The target was a putative PilT protein domain-containing protein from Candidatus Nitrososphaera gargensis.

Target sequence: MTGNKIVIDASVIAKWYNNEALTDKALLVLQSFINGRIHLCAPEHLLYEVGNSIWKNKALSTADCMQAMNDLMEMDIEFTRLDPAMASKAMKLARDLSISYYDALYIQLSIDRHMTLLSADVKLISKARGNSNAMHLKDCQEQ

Starting antibody Fv (heavy chain H: and light chain L:, each numbered sequentially): VH: QVQLQESGAEVMKPGASVKISCKATGYTYRFFIIEWMKQRPGGGLEYIGEILLATDYAYYNEKFKGKATFTADTSSNTAYMQLSSLTSEDSAVYYCARRNRRDHYWGQGTTLTVSS VL: DIELTQSPATLSVTPGDSVSLSCRASQSVGRFLHWYQQKSHEPPRLLIKYASTRASGIPSRFSGSGSGTDFTLSINSVETEDFGMYFCGQTKSWPKTFGGGTKLEIK

This is the structural model for those sequences.
């Protein structure tokens, strides 16, 4: 089952809750995940980033936002807790690539786990290439 | 526990259209998939397609494009399948099912009979 | 489309027997092969997901094995409640497809 595990960032998941560019591609990823064709991994801080994105969505009621967070926690996304080795490597990576520590953690997880990083953030993808496999959401294909 | 309740049996004439409903009750996530299947007499199962309920995003088996149309009412957690231009080949039991990563729950089925 | 071929078409056994049902895919589906039981006048019920994982509430006498193109459902010590139809279904490739079924019947 090599290649069926993917590191995903908040830029993709936010499109599940917000109708914006590439939402159709993000929903294909969601559909594949729900069907069990792919497994999604992320650093634990993804939850805080997506939570803030859901909170900003003015089309959602408070009850809808609360349910969305409950669902996100129950969806079987594999969240990785930061450990000392990863923390050190991610700091070096953040300084070497001139990116935030939060962004570096996505790249570092993809390196450590030998997984493709999937993101809609062009800058993150550009910085990840040369260090790990990275794919922009626009390049996802059906099935 | 999630339960799926399909609409009742239908007897239709060739050329008509029919709409079958599938209501989900119990705890449901914001995003879940309702699948539609056809079971012919003799037992063969065919996958028609699926809808991602909260988003109105539908995916069809090419064999059923133009025959089946999926819609949903997210406020009532109800999915619908419309079958158009009915022929005797459409006579079957139609199941809806909810799949997630852990479970696959099926409705009781809707028997459709198309006769002239 | 990926064709799933189930064998045998019918399997007649006495309660207490152990049996194996086969499902062969026309091309690799990895581990994305699932087994279902359908009793008369009932919808299918998931037994085994992802080739070998029992679904919730399924007795331990049911087990699945295989990957790629060749899959087996095993029933250890068949009980009277186990008689009915068994289907395999794949979710690797679009569209999802099902096998033709194996009827497990009392001898």
């Amino acid at each position: 089952m090599t290649g069926n595990k993917i590191v995903i960032d908040a830029s993709v998941i936010a499109k599940w809750y917000n109708n914006e560019a590439l939402t159709d591609k993000a929903l294909l990823v969601l559909q594949s995940f729900i069907n069990g064709r792919i497994h999604l991994c992320a650093p634990e801080h993804l939850l805080y980033e997506v939570g803030n994105s859901i909170w900003k969505n003015k089309a959602l009621s408070t009850a809808d936002c609360m349910q969305a967070m409950n669902d996100l926690m129950e969806m079987d996304i594999e969240f990785t807790r930061l450990d000392p080795a990863m923390a050190s490597k991610a700091m070096k990576l953040a300084r070497d690539l001139s990116i935030s520590y939060y962004d570096a953690l996505y790249i570092q997880l993809s390196i450590d786990r030998h997984m493709t990083l999937l993101s809609a953030d062009v800058k993150l993808i550009s910085k990840a290439r040369g260090n790990s496999n990275a794919m922009h959401l626009k390049d996802c294909q059906e099935q | 526990q999630v339960q799926l309740q399909e609409s009742g049996a239908e007897v239709m004439k060739p050329g008509a259209s029919v709409k079958i409903s599938c209501k989900a009750t119990g705890y449901t996530y914001r995003f879940f998939i309702i699948e539609w299947m056809k079971q012919r007499p003799g037992g063969g199962l065919e996958y028609i397609g699926e809808i991602l309920l909260a988003t109105d995003y539908a995916y069809y088996n090419e064999k059923f494009k133009g025959k089946a149309t999926f819609t949903a009412d997210t406020s009532s957690n109800t999915a619908y399948m419309q079958l158009s231009s009915l022929t005797s080949e459409d006579s079957a039991v139609y199941y809806c099912a909810r799949r997630n990563r852990r479970d696959h729950y099926w409705g009781q089925g809707t028997t459709l009979t198309v006769s002239s | 489309d990926i064709e799933l071929t189930q064998s045998p078409a019918t399997l007649s056994v006495t309660p207490g027997d152990s049996v194996s049902l086969s499902c062969r895919a026309s091309q690799s589906v990895g581990r994305f092969l699932h087994w279902y039981q359908q009793k008369s006048h009932e919808p299918p019920r998931l037994l085994i997901k992802y080739a070998s994982t029992r679904a919730s509430g399924i007795p331990s006498r049911f087990s699945g094995s295989g990957s790629g193109t060749d899959f087996t459902l095993s029933i250890n010590s068949v009980e009277t409640e186990d008689f009915g139809m068994y289907f395999c279904g794949q979710t690797k490739s679009w569209p999802k497809t099902f096998g033709g079924g194996t009827k497990l019947e009392i001898k």

All structures and outcomes were computed rather than measured, with each change judged from the predicted interface.

## Round 1: CDR-L1 and CDR-L3

With L:p.Phe32Leu/L:p.Thr91Val, computed binding went up, and both replacements were kept. L:Leu32 still lay against target Gly36 and Arg37 but no longer reached Met1. L:Thr91 had only grazed target Arg37, whereas the backbones of L:Val91 and neighbouring L:Lys92 now hydrogen-bonded to it. Better seating of CDR-L3 may explain the gain, although neither replacement was tested alone.

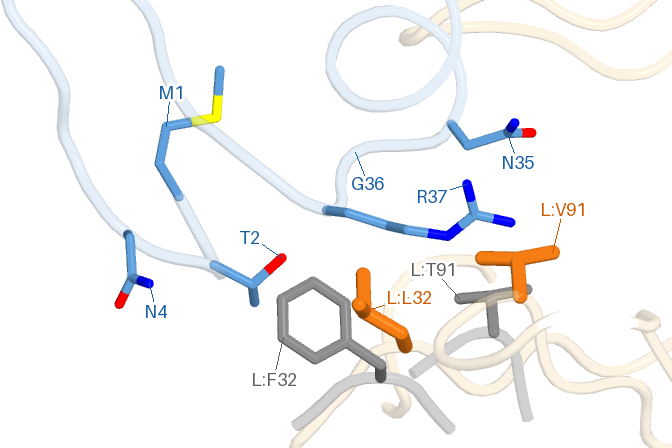
L:p.Phe32Leu/L:p.Thr91Val near target Met1, Gly36 and Arg37, with old side chains gray, new ones orange and target residues blue. Only one of the repeated predictions is pictured each time, with dashes for its possible hydrogen bonds; the description keeps to bonds found in a majority of the models.

## Round 2: CDR-L3

L:p.Trp94Pro left computed binding about level and was not kept. The tryptophan had rested on target Gln143, while proline merely brushed Arg37. L:Val91 gained packing against target Asn35, but the heavy chain lost some at Leu27, Ile34 and Asn35. The large ring appeared dispensable.

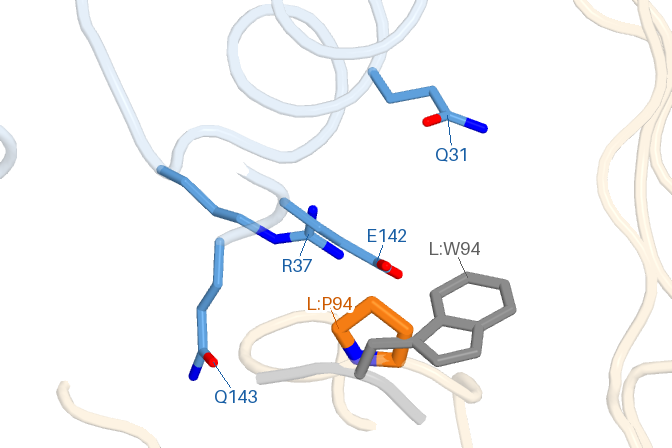
L:p.Trp94Pro beside target Arg37 and Gln143.

## Round 3: CDR-H1 and CDR-L3

Computed binding went down with H:p.Phe32Leu/L:p.Lys92Gly, so the pair was discarded. H:Leu32 gave up a marginal contact with target Ile34, and the backbone hydrogen bonds from L:92 and L:Val91 to target Arg37 vanished. Glycine's flexibility may have loosened that loop, though the heavy-chain change could also have contributed.

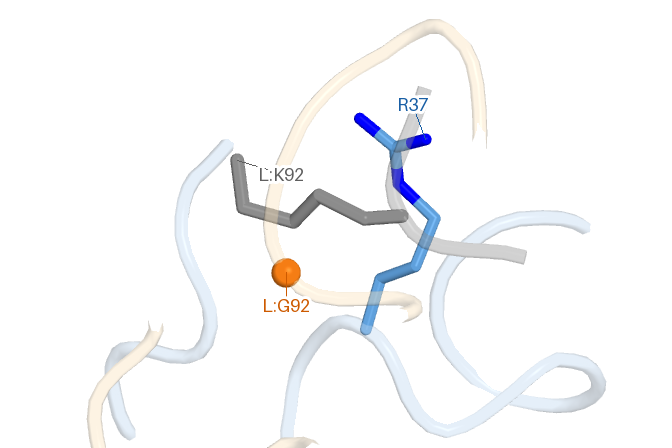
L:p.Lys92Gly next to target Arg37.

## Round 4: CDR-H1

H:p.Phe31Leu made little difference to computed binding, and phenylalanine stayed. Its ring had packed against target Trp16, Tyr17 and Leu30; leucine kept Tyr17 and met Asp71 and Met75 instead. Either hydrophobic side chain apparently found enough surface to cover.

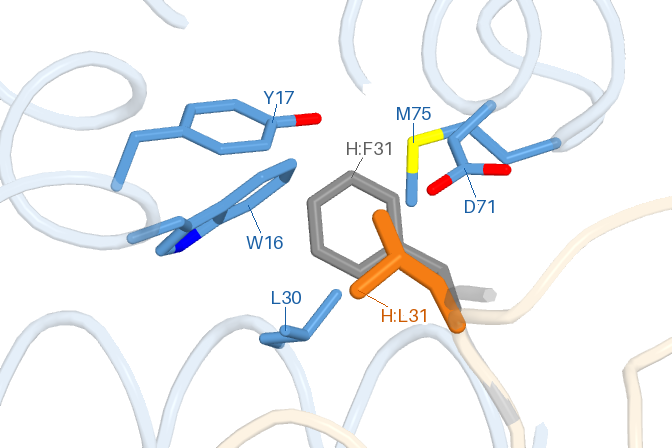
H:p.Phe31Leu among target Trp16, Tyr17, Leu30, Asp71 and Met75.

## Round 5: CDR-H2

H:p.Glu50Ser sent computed binding sharply down and was rejected. Glutamate had hydrogen-bonded to target Gln31 and Asn35, a helical turn apart, but the shorter serine scarcely reached Gln31. The binder shifted, making new contacts at target Gln67, Glu74 and Glu142 while losing others, including the hydrogen bond from H:Arg101 to the target Phe33 backbone. The carboxylate, a good acceptor for amide donors, probably anchored the pose.

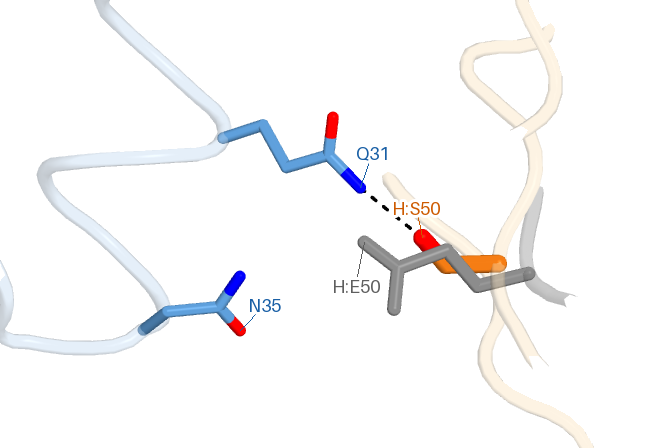
H:p.Glu50Ser with target Gln31 and Asn35.

## Round 6: CDR-H2

After H:p.Tyr57Thr, computed binding held steady, and the best design so far stood. Both side chains packed against target Leu27, suggesting that this contact did not require an aromatic ring.

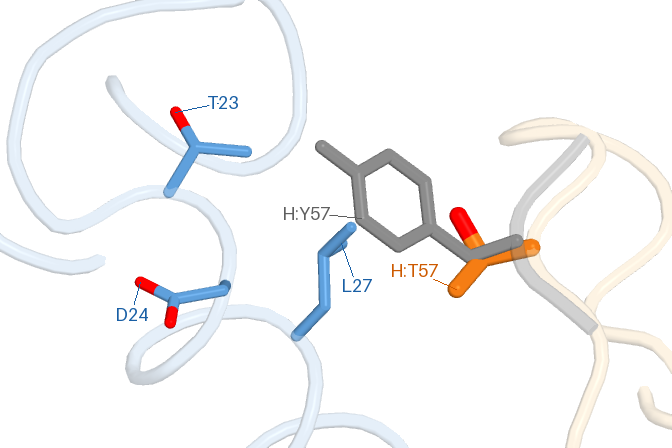
H:p.Tyr57Thr near target Thr23, Asp24 and Leu27.

## Round 7: CDR-H1 and CDR-L3

H:p.Tyr29Ile/L:p.Ser93Pro gave essentially the same computed binding and was set aside. Isoleucine retained the tyrosine's contact with target Asp71 but not Glu74. Proline lost the serine's faint touch on target Arg37, and L:Lys96 now sat near that like-charged residue. These seemingly unfavorable changes carried no evident net cost.

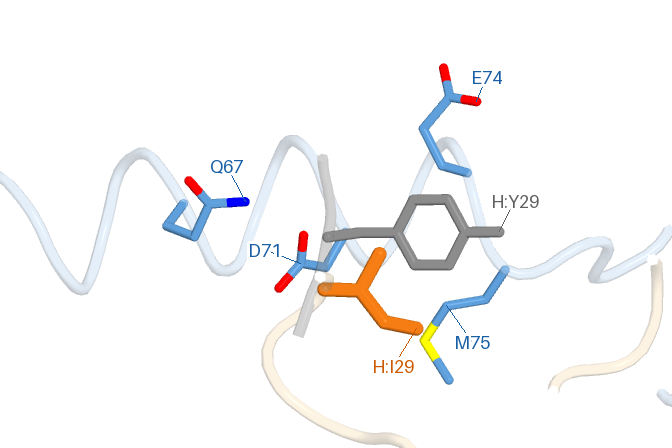
H:p.Tyr29Ile beside target Asp71 and Glu74.

## Round 8: CDR-H1 and CDR-L3

Computed binding hardly moved with H:p.Phe32Tyr/L:p.Trp94Leu, and neither replacement was adopted. H:Tyr32 lacked the phenylalanine's glancing contact with target Ile34, while L:Leu94 leaned on target Arg37 instead of Gln143. Again, L:94 appeared to tolerate a smaller nonpolar residue.

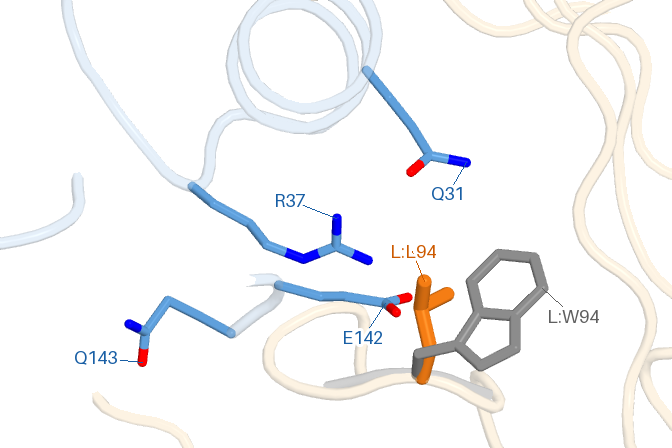
L:p.Trp94Leu with target Arg37 and Gln143.

## Round 9: CDR-H1 and CDR-H3

The pair H:p.Ile33Val/H:p.Asn100Leu drove computed binding far down and was dropped. H:Ile33 had packed against target Gln31 and Ile34, whereas valine, one carbon smaller, only skimmed Ile34. H:Leu100 lost the asparagine's slight contact with that same residue. The pose moved, separating H:Tyr57 from target Leu27 and H:Arg99 from target Asn35. Poorer packing on the helix was a plausible cause, but so was a disturbed CDR-H3.

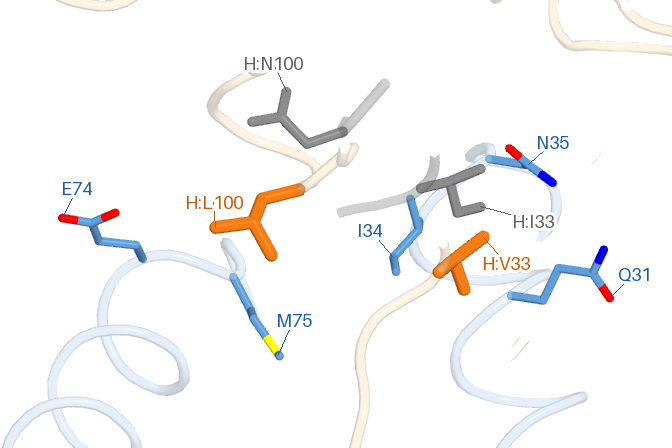
H:p.Ile33Val/H:p.Asn100Leu around target Gln31, Ile34 and Asn35.

## Round 10: CDR-H2 and CDR-L1

H:p.Leu52Met/L:p.Arg31Ser brought computed binding down and was not carried forward. Methionine kept the leucine's contact with target Leu27 and added Leu30, while serine lost the arginine's contact with target Thr2. H:Tyr27 and H:Tyr29 also gained packing, so the contacts did not readily explain the decline.

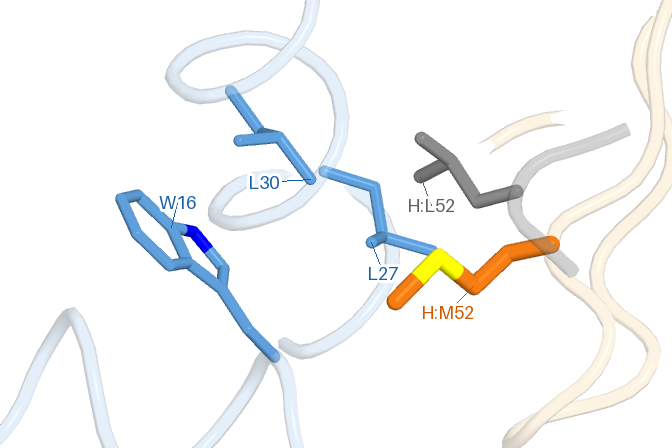
H:p.Leu52Met near target Trp16, Leu27 and Leu30, with the old binder laid onto the new pose.

## Round 11: CDR-H3

H:p.Arg99Asn moved computed binding up and joined the best design so far. Arginine had simply rested against target Asn35; asparagine hydrogen-bonded to it. Amides can both donate and accept hydrogen bonds, and this better polar match probably accounted for the gain.

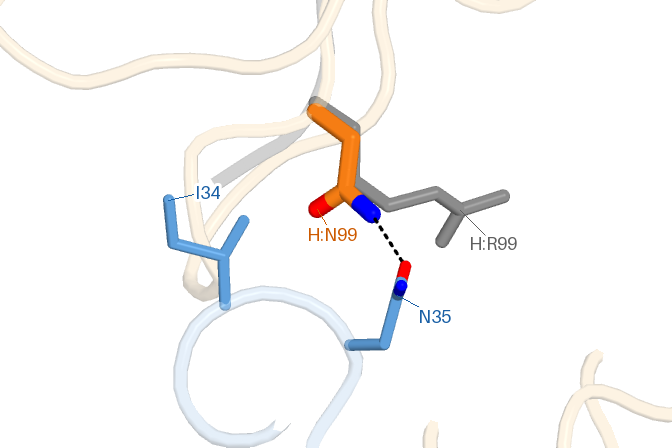
H:p.Arg99Asn beside target Ile34 and Asn35.

## Round 12: CDR-H1 and CDR-L3

With H:p.Arg30Thr/L:p.Trp94Pro, computed binding stayed about the same, so both were left out. Threonine lost the arginine's packing on target Tyr17 but kept the backbone hydrogen bond to Asp71, adding packing and a side-chain hydrogen bond there. Proline kept target Arg37 while losing Gln31 and Gln143, and the salt bridge between H:Arg102 and target Asp76 disappeared. Gains and losses may have cancelled.

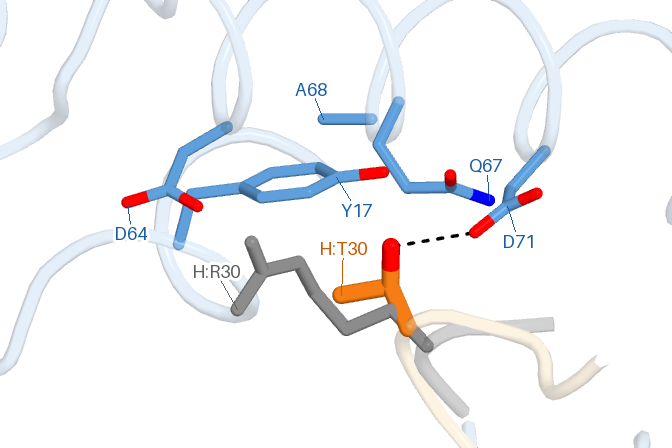
H:p.Arg30Thr near target Tyr17 and Asp71.

## Round 13: CDR-L1

No real change in computed binding followed L:p.Arg31Asn, and arginine was retained. By this stage L:Arg31 had no stable partner, and asparagine only brushed target Met1, consistent with a peripheral position.

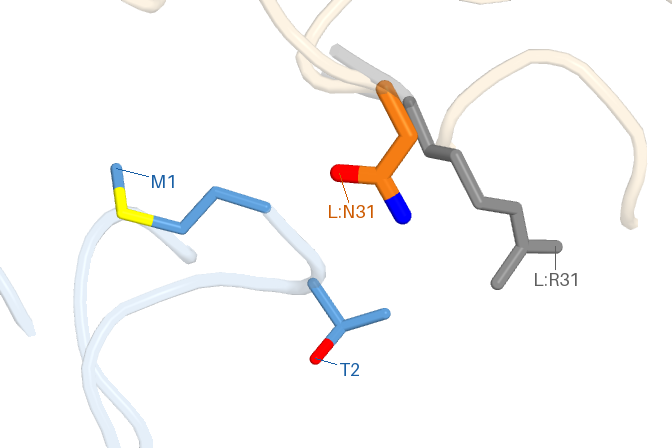
L:p.Arg31Asn with target Met1 and Thr2.

## Round 14: CDR-H2

Following H:p.Thr55His/H:p.Tyr57Phe, computed binding went up, and both were kept. Histidine preserved the threonine's packing on target Leu27 and added a hydrogen bond to the Trp16 backbone. Phenylalanine stayed on target Leu27 and Leu28 but lost the tyrosine's contact with Gln31. Nearby, H:Arg30 and H:Phe31 gained packing on target Asp71, while H:Arg30 lost its backbone hydrogen bond there and its contact with target Tyr17. Histidine's longer polar reach may have helped, but its contribution was not isolated.

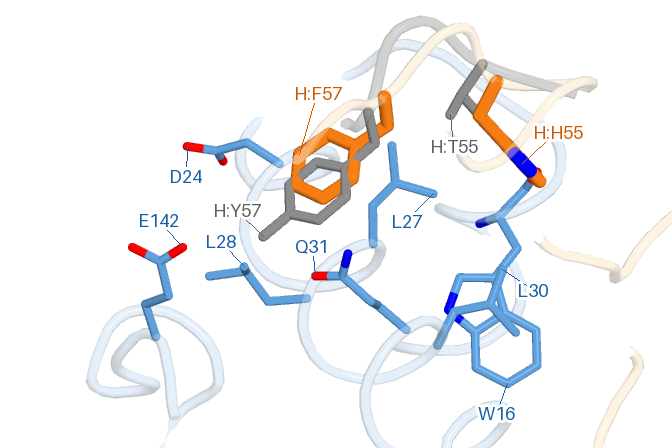
H:p.Thr55His/H:p.Tyr57Phe near target Trp16, Leu27, Leu28 and Gln31.

## What the predictions favored

The best design overall combined L:p.Phe32Leu/L:p.Thr91Val, H:p.Arg99Asn and H:p.Thr55His/H:p.Tyr57Phe. Its computed binding was far above that of the start, and its interface was confidently predicted.

Final sequence: VH: QVQLQESGAEVMKPGASVKISCKATGYTYRFFIIEWMKQRPGGGLEYIGEILLAHDFAYYNEKFKGKATFTADTSSNTAYMQLSSLTSEDSAVYYCARNNRRDHYWGQGTTLTVSS VL: DIELTQSPATLSVTPGDSVSLSCRASQSVGRLLHWYQQKSHEPPRLLIKYASTRASGIPSRFSGSGSGTDFTLSINSVETEDFGMYFCGQVKSWPKTFGGGTKLEIK

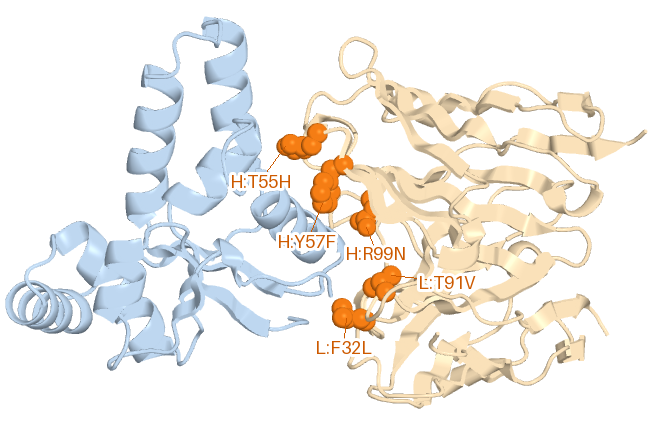
The final complex, with the target pale blue, the binder pale orange and side chains that differ from the start as orange spheres.

The predictions favored polar partners for the target's helical amides: glutamate at H:50 for Gln31 and Asn35, with H:Asn99 and L:Lys96 also bonding to Asn35. Around them, hydrophobic H:Phe31, H:Ile33, H:Leu52 and H:Phe57 covered target Trp16, Tyr17, Leu27, Leu28, Leu30 and Ile34, and H:His55 reached the Trp16 backbone. The backbone at L:91 and L:92 held target Arg37. H:Arg101 and H:Arg102 formed salt bridges with target Asp76, although neither was varied.

H:31, H:57, L:31 and L:94 each tolerated a smaller side chain. The clearest thing to avoid was shortening H:Glu50 to serine. Valine at H:33 with leucine at H:100, glycine at L:92 with leucine at H:32, and methionine at H:52 with serine at L:31 were also disfavored, though only tested as pairs.